Designing a nanobody against a DUF4031 domain-containing protein

A tryptophan on a loop is the most distinctive residue of this site on a DUF4031 domain-containing protein from Actinomycetota. Histidines and methionines lie along the same face. All structures and binding effects described here were computed, and none was measured.

Target sequence: MSVYVDQLIDYGETARKRRLPDTRWCHLTADTRQELHRFAARIGLRRTWFQDPVVSGKPWPAKPGSPHARMWHYDLTPGKRAAAIRAGAIEITNTEMSAVMNKEGR

Starting nanobody: QVQLVESGGGLVQPGGSLRLSCAASGFTFSDSYFYWVRQAPGKGPEWLSHMDDDGSTIKYTDSVKGRFTISRDNAKNTLYLQMNSLKPDDTAVYYCVALPLSYGPTFYWGQGTQVTVSS

The predicted pose of the binder on its target:
């Protein structure tokens, strides 16, 4: 059972125009939902921040079984990314994150 | 490096039409989800339309259904929004947004193009 963080993406001026709290973000996921939620709680993430494309995918929910439906995660700021790494999350690239998320049955 | 560049905005009278283009590079265009999003002054973003990777799912918000049409040309790596019967309430900055399926759950945004509908 593993937990993964990908690379920070700097959204720059677009993030400021959208009034996001930080311009840089990355993603946290795991091999299973249960491990993800347990890990997220350990590093201080609230359960309501969970992004489930089938349930909370904005503005249109993802179709069950689709590639997007498998991309459930938490969004991390740089500070939370550092906390995740200290807690044992594996650093991967954005391409490797896609491979983790493309596994059938997620 | 992912890049999305919108064009085709401008000033148009009520009832007029515009076609927005979004030129894309740095990712596999045909293996991507696309969206059009607009943001009017003082308001939050409004997600207008969506197209999945093979075009089998196309969605519109109620405020633009029947007036706006999303389309793509995979050979040109370009997404389009045809906007007809424009109203003053359509005045906003329009953004092209991509979810490249090979790059994880990251949404990439263009810089936006201004559309102004006014007499």
């Amino acid at each position: 059972m593993s937990v993964y963080v990908d690379q920070l993406i700097d959204y720059g001026e677009t993030a400021r125009k959208r009034r996001l709290p930080d311009t840089r973000w990355c993603h946290l996921t795991a091999d299973t939902r249960q491990e993800l939620h347990r890990f997220a709680a350990r590093i201080g993430l609230r359960r309501t921040w969970f992004q489930d494309p089938v349930v909370s995918g904005k503005p249109w929910p993802a179709k069950p079984g689709s590639p997007h439906a498998r991309m459930w995660h938490y969004d991390l700021t740089p500070g939370k990314r550092a906390a995740a790494i200290r807690a044992g999350a594996i650093e991967i690239t954005n391409t490797e994150m896609s491979a983790v998320m493309n596994k059938e049955g997620r | 490096q992912v890049q999305l560049v919108e064009s085709g905005g401008g000033l148009v009278q009520p009832g007029g039409s515009l076609r927005l283009s979004c030129a894309a590079s740095g990712f596999t265009f045909s293996d991507s989800y696309f969206y059009w999003v607009r943001q009017a002054p003082g308001k939050g973003p409004e997600w207008l339309s969506h197209m999945d990777d093979d075009g089998s799912t196309i969605k519109y918000t109620d405020s633009v259904k029947g007036r706006f049409t999303i389309s793509r040309d995979n050979a040109k790596n370009t997404l389009y929004l045809q906007m007809n019967s424009l109203k003053p309430d359509d005045t906003a900055v329009y953004y092209c947004v991509a979810l490249p399926l090979s790059y994880g759950p990251t949404f990439y945004w263009g810089q936006g193009t201004q559309v102004t509908v006014s007499s």

Numbering is sequential along each chain, without an antibody scheme, and every change refers to the binder. Initially, binder Tyr35, Trp47, His50 and Lys59 lay against target Trp60, while CDR3 reached toward target His27 and the helix bearing Ser98. The starting design served as the first running best.

1. When p.Tyr33Gln and p.Pro105Leu were applied, predicted binding went down sharply. Tyr33 in CDR1 had rested on target His68. Pro105 in CDR3 had nestled among target His27, Met71, His73 and Met101, its backbone hydrogen-bonding to His27. Both rings were removed, and the variant could not be placed reliably, so neither change could be blamed alone.

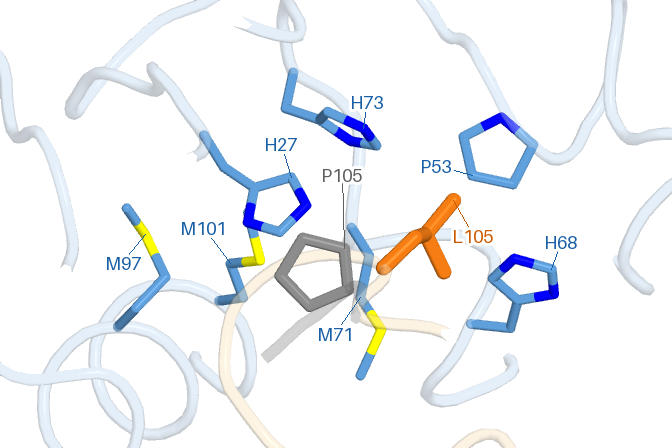
The p.Pro105Leu change, overlaid on the earlier pose near target His27, Met71, His73 and Met101, with the old side chain gray, the new one orange and target residues blue. These views use one predicted model apiece and draw its polar contacts as dashes; a bond that most other predictions lack is treated as absent in the text.

2. Once p.Tyr33Phe and p.Gly104Leu were in the sequence, predicted affinity was lower, and the pose became uncertain. Phenylalanine kept the ring that had met target His68 but lacked the hydroxyl. Gly104 in CDR3 had only grazed target Met71, Asn94, Met97 and Ser98, and leucine may have restricted the loop's backbone there.

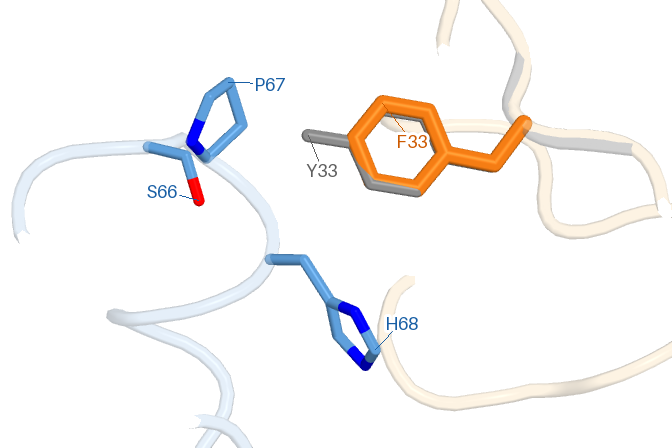
The p.Tyr33Phe change, overlaid on the earlier pose near target Pro67 and His68.

3. Carrying p.Leu101Val and p.Pro105Asp, the binder formed a far weaker predicted interaction than the running best, with no dependable pose. Leu101 in CDR3 had leaned on target Pro67, and valine preserved its hydrophobic character. Aspartate was the harsher substitution, bringing a charge to where proline had touched the target's methionines.

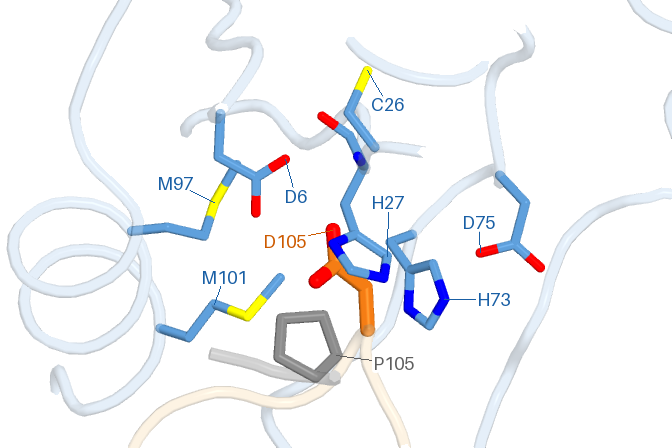
The p.Pro105Asp change, overlaid on the earlier pose near target His27, His73 and Met101.

4. With p.Gly104Leu and p.Pro105Thr, predicted binding came out weaker than for the running best. No clear placement emerged. Glycine permits unusual backbone angles and proline restrains the chain, so replacing both may have disturbed the turn that faced target His27.

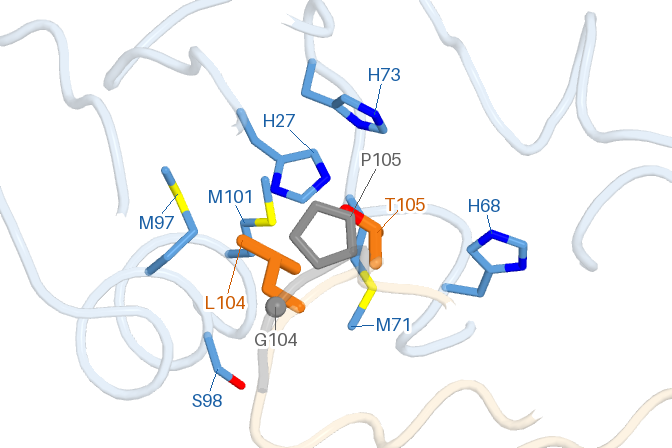
The p.Gly104Leu and p.Pro105Thr changes, overlaid on the earlier pose near target His27, Met71 and Met97.

5. After p.Tyr103Arg and p.Gly104Asn, the binder was predicted to hold the target far more loosely than the running best did. Both original CDR3 residues had merely brushed the target helix around Asn94 and Ser98. Those light contacts did not explain the loss, and the new pose was too uncertain to interpret.

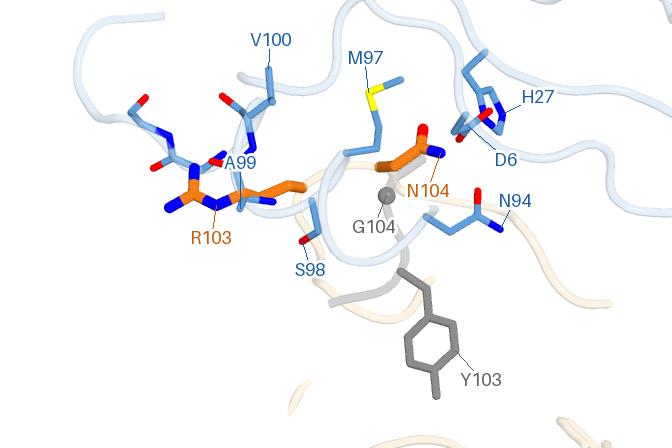
The p.Tyr103Arg and p.Gly104Asn changes, overlaid on the earlier pose near target Asn94 and Ser98.

6. Under p.Leu101Val and p.Tyr103Arg, predicted binding was far better, and both were carried forward. Val101 kept leucine's contact with target Pro67 and its backbone hydrogen bond to Ser98, and also reached Met71. Arg103, like tyrosine, scarcely met the target. Elsewhere, binder Leu99 gained contact with target Met71, and binder Tyr33 hydrogen-bonded to the target's His68 backbone. The shorter valine may have let the loop settle closer, although neither change was isolated. In hindsight, Asp105 and Asn104 were the likelier problems in variants 3 and 5.

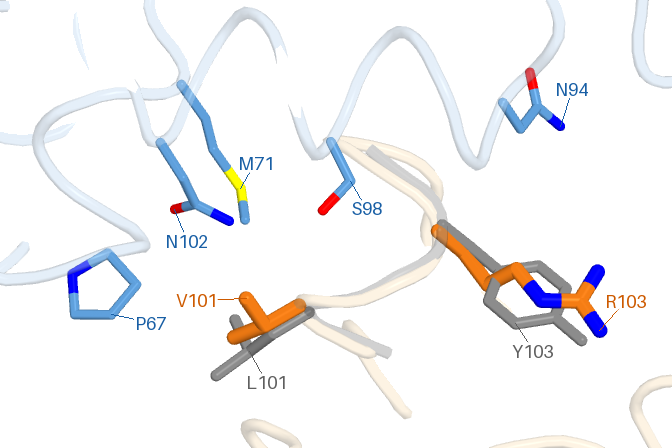
The p.Leu101Val and p.Tyr103Arg changes beside target Pro67, Met71, Asn94 and Ser98.

7. When p.Tyr33Lys and p.Tyr35Trp were applied, predicted binding dropped steeply, leaving no trustworthy pose. Lysine replaced the ring and hydroxyl at target His68 with a flexible, positively charged chain. Tryptophan enlarged the CDR1 ring that had met target Trp60. This pair alone could not separate their effects.

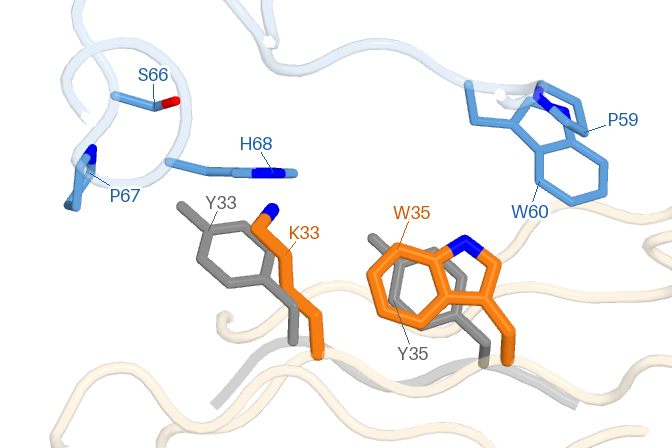
The p.Tyr33Lys and p.Tyr35Trp changes beside target Trp60 and His68.

8. Once p.Lys59Arg and p.Ser102Asp were in the sequence, predicted affinity was higher, and both joined the running best. Arg59 in CDR2 lay on target Trp60 as lysine had, and its flat, charged end may suit an aromatic ring better. Ser102 in CDR3 had hardly touched the target, whereas Asp102 made a backbone hydrogen bond to target Ser98 as binder Val101 lost its own. Binder Thr57 also gained packing against target Lys63.

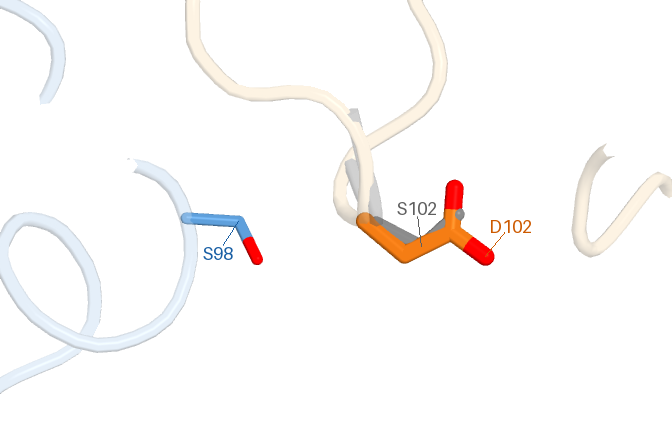
The p.Ser102Asp change beside target Ser98.

9. Carrying p.Gly104Asp and p.Tyr108Trp, the binder formed a much weaker predicted interaction than the running best, and its placement was unresolved. Tyr108 in CDR3 had only skimmed target Asn94. Both changes added bulk near that helix, and replacing Gly104 had again accompanied a loss, suggesting that glycine's flexibility or small size mattered.

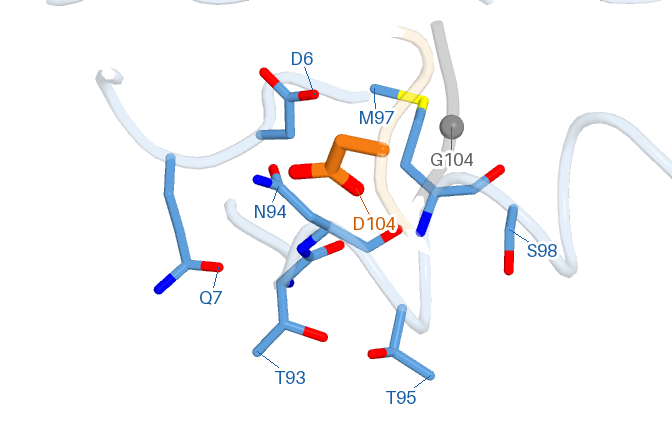
The p.Gly104Asp change, overlaid on the earlier pose near target Asn94, Met97 and Ser98.

10. With p.Tyr33Ile and p.Ser56Ala, predicted binding came out far weaker than for the running best, without a reliable pose. Isoleucine could not reproduce the side-chain hydrogen bond from Tyr33 to the target's His68 backbone. Alanine removed a CDR2 hydroxyl at the fringe of target Lys63. Either loss of polarity could have contributed.

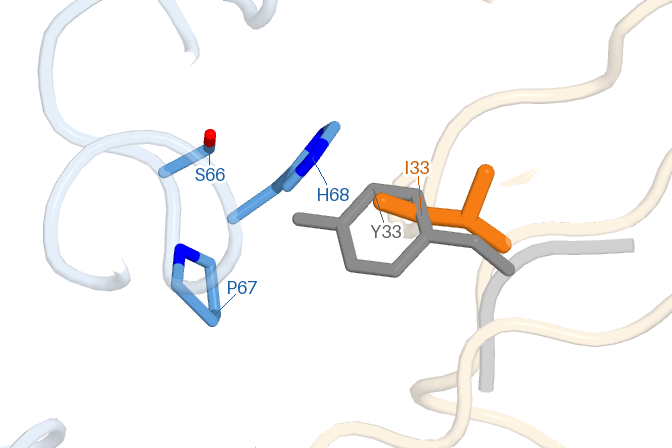
The p.Tyr33Ile change beside target Pro67 and His68.

11. After p.Leu99Val and p.Asp102Tyr, the binder was predicted to hold on much more loosely than the running best. Leu99 in CDR3 had spanned target His68 and Met71, which valine may have been too short to do. Tyrosine added a bulky ring where the Asp102 backbone had bonded to target Ser98. An uncertain pose left both explanations open.

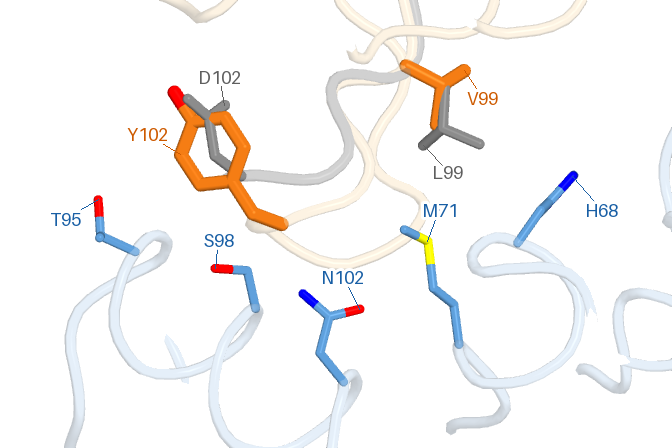
The p.Leu99Val and p.Asp102Tyr changes, overlaid on the earlier pose near target His68, Met71 and Ser98.

12. Under p.Thr57Ser and p.Arg59Tyr, predicted binding was far worse, and no convincing pose formed. Thr57 in CDR2 had both hydrogen-bonded to and pressed against target Lys63, and serine lacked its methyl group. Tyrosine removed the positive charge beside target Trp60, possibly sacrificing an attraction to that ring.

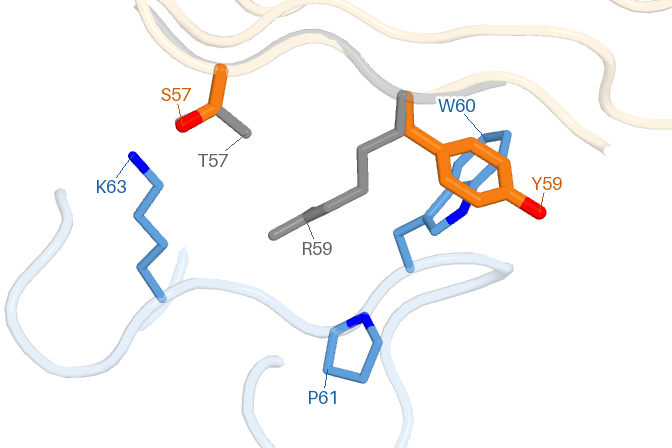
The p.Thr57Ser and p.Arg59Tyr changes, overlaid on the earlier pose near target Trp60 and Lys63.

13. When p.Asp53Ser and p.Arg103Asn were applied, predicted binding went down greatly. Asp53 in CDR2 had grazed target Pro67, but serine made no lasting contact. Arg103 had by now been hydrogen-bonding to target Thr95, whereas Asn103 bonded to Ser98 through its backbone. Binder Val101 and Gly104 gained backbone bonds to that helix, and Asp102 lost its own. Binder Asp52 also lost a salt bridge, and Thr57 its packing, with target Lys63, which may have outweighed the gains.

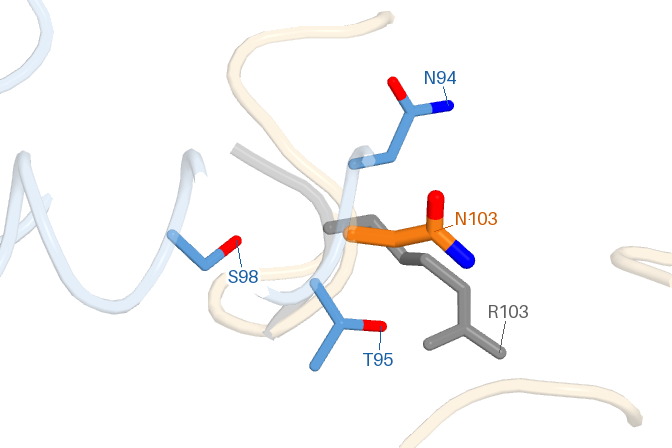
The p.Arg103Asn change beside target Asn94, Thr95 and Ser98.

14. Once p.Asp53Phe and p.Gly104Phe were in the sequence, predicted affinity was lower. Both rings turned glancing contacts into packing, Phe53 with target Pro67 and Phe104 with target Pro67, His68, Met71 and Met101. Further contacts appeared elsewhere, so the contacts did not explain the decline. Loop strain or the lost negative charge might have.

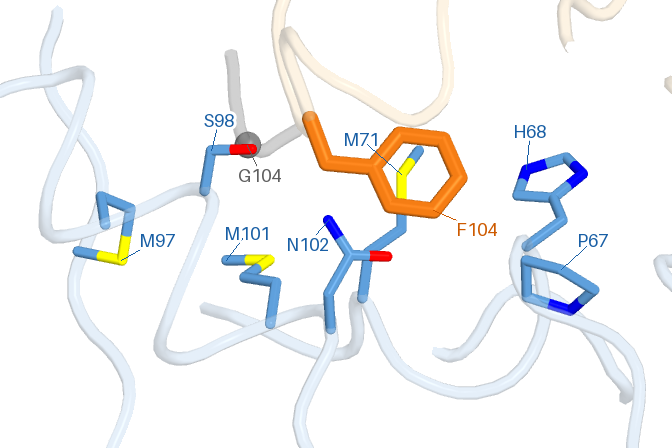
The p.Gly104Phe change beside target Pro67, His68, Met71 and Met101.

15. Carrying p.Tyr35Gln and p.Asp53Ser, the binder formed a far weaker predicted interaction than the running best and had no settled placement. Glutamine removed an aromatic partner for target Trp60, while serine again removed a CDR2 carboxylate near target Pro67. Either could have been costly.

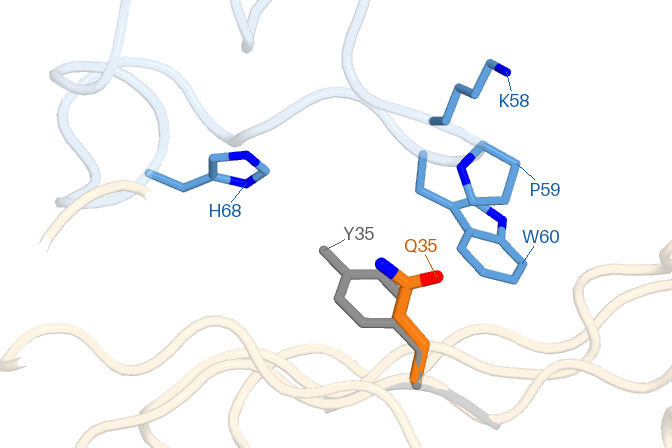
The p.Tyr35Gln change, overlaid on the earlier pose near target Pro59 and Trp60.

16. With p.Tyr33Asp and p.Tyr35Trp, predicted binding came out stronger than for the running best, and both were kept. Asp33 still touched target His68 and hydrogen-bonded to it, replacing tyrosine's bond to its backbone. Trp35 extended the packing from target Trp60 to Pro59 and His68. Binder Asp52 packed against target Lys63, and Asp53 formed a salt bridge with it and met Pro67, while binder Thr57 and Asp102 lost contacts. Trp35 had fared badly beside Lys33 in an earlier background, suggesting that it needed a shorter or acidic neighbour.

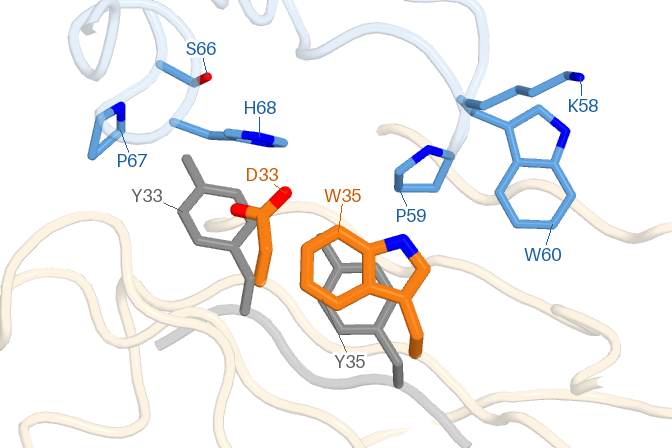
The p.Tyr33Asp and p.Tyr35Trp changes beside target Pro59, Trp60 and His68.

17. After p.Arg103His and p.Thr106Asp, the binder was predicted to hold the target far more loosely than the running best did. His103 retained the backbone bond to target Ser98 that Arg103 now made. Asp106 in CDR3 traded threonine's packing on target Ile9 and Tyr11 for hydrogen bonds to Tyr11 and His27. Binder Gly104 and Pro105 lost their backbone bonds to target Asn94 and His27, respectively, suggesting that the loop had shifted.

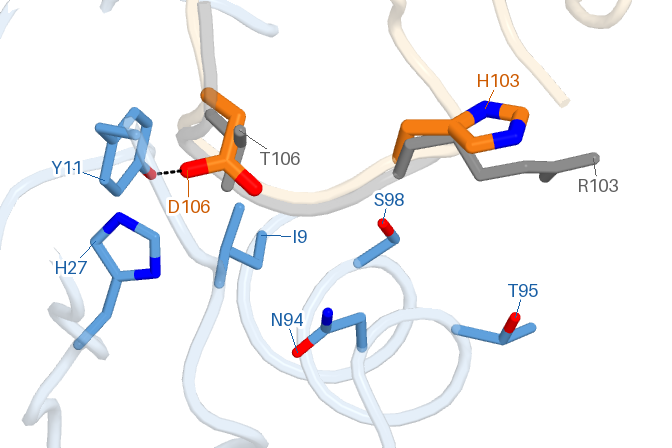
The p.Arg103His and p.Thr106Asp changes beside target Ile9, Tyr11, His27 and Ser98.

Variant 16 was the best overall, combining p.Tyr33Asp, p.Tyr35Trp, p.Lys59Arg, p.Leu101Val, p.Ser102Asp and p.Tyr103Arg. Its interface was modelled confidently, and its predicted binding was far better than that of the starting design.

Final sequence: QVQLVESGGGLVQPGGSLRLSCAASGFTFSDSDFWWVRQAPGKGPEWLSHMDDDGSTIRYTDSVKGRFTISRDNAKNTLYLQMNSLKPDDTAVYYCVALPVDRGPTFYWGQGTQVTVSS

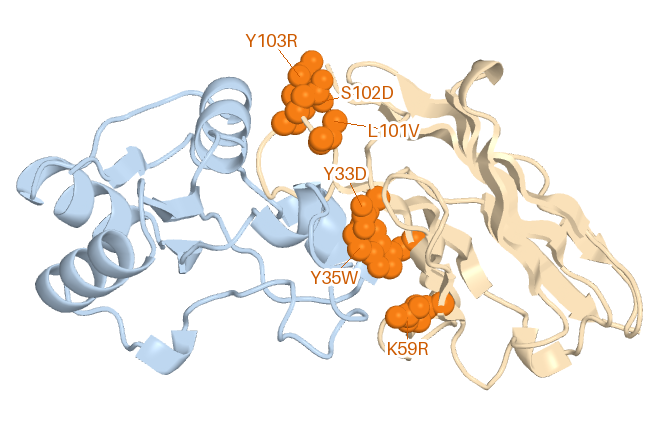
The whole final complex, with the target pale blue, the binder pale orange and the side chains that differ from the start as orange spheres.

The predictions favored surrounding target Trp60 with aromatic and cationic side chains: binder Trp35, Trp47, His50 and Arg59. Target His68 suited a hydrogen-bonding partner, with Asp33 faring best alongside Trp35. Target Lys63 paired with the acidic binder residues Asp52, Asp53 and Asp54 and the hydroxyl of Ser56.

In CDR3, they favored hydrophobic Leu99 and Val101 across target Pro67, His68 and Met71, and an Asp102–Arg103–Gly104 stretch beside the Ser98 helix, held mainly by backbone hydrogen bonds. Binder Pro105 fitted among target His27, Met71, His73 and Met101, and binder Thr106 against target Ile9 and Tyr11.

The predictions argued against replacing binder Gly104, Pro105 or Asp53, removing the ring at position 35 or the positive charge at 59, and putting an acid at 106. Because changes always came in pairs, these preferences remained inferences about each position.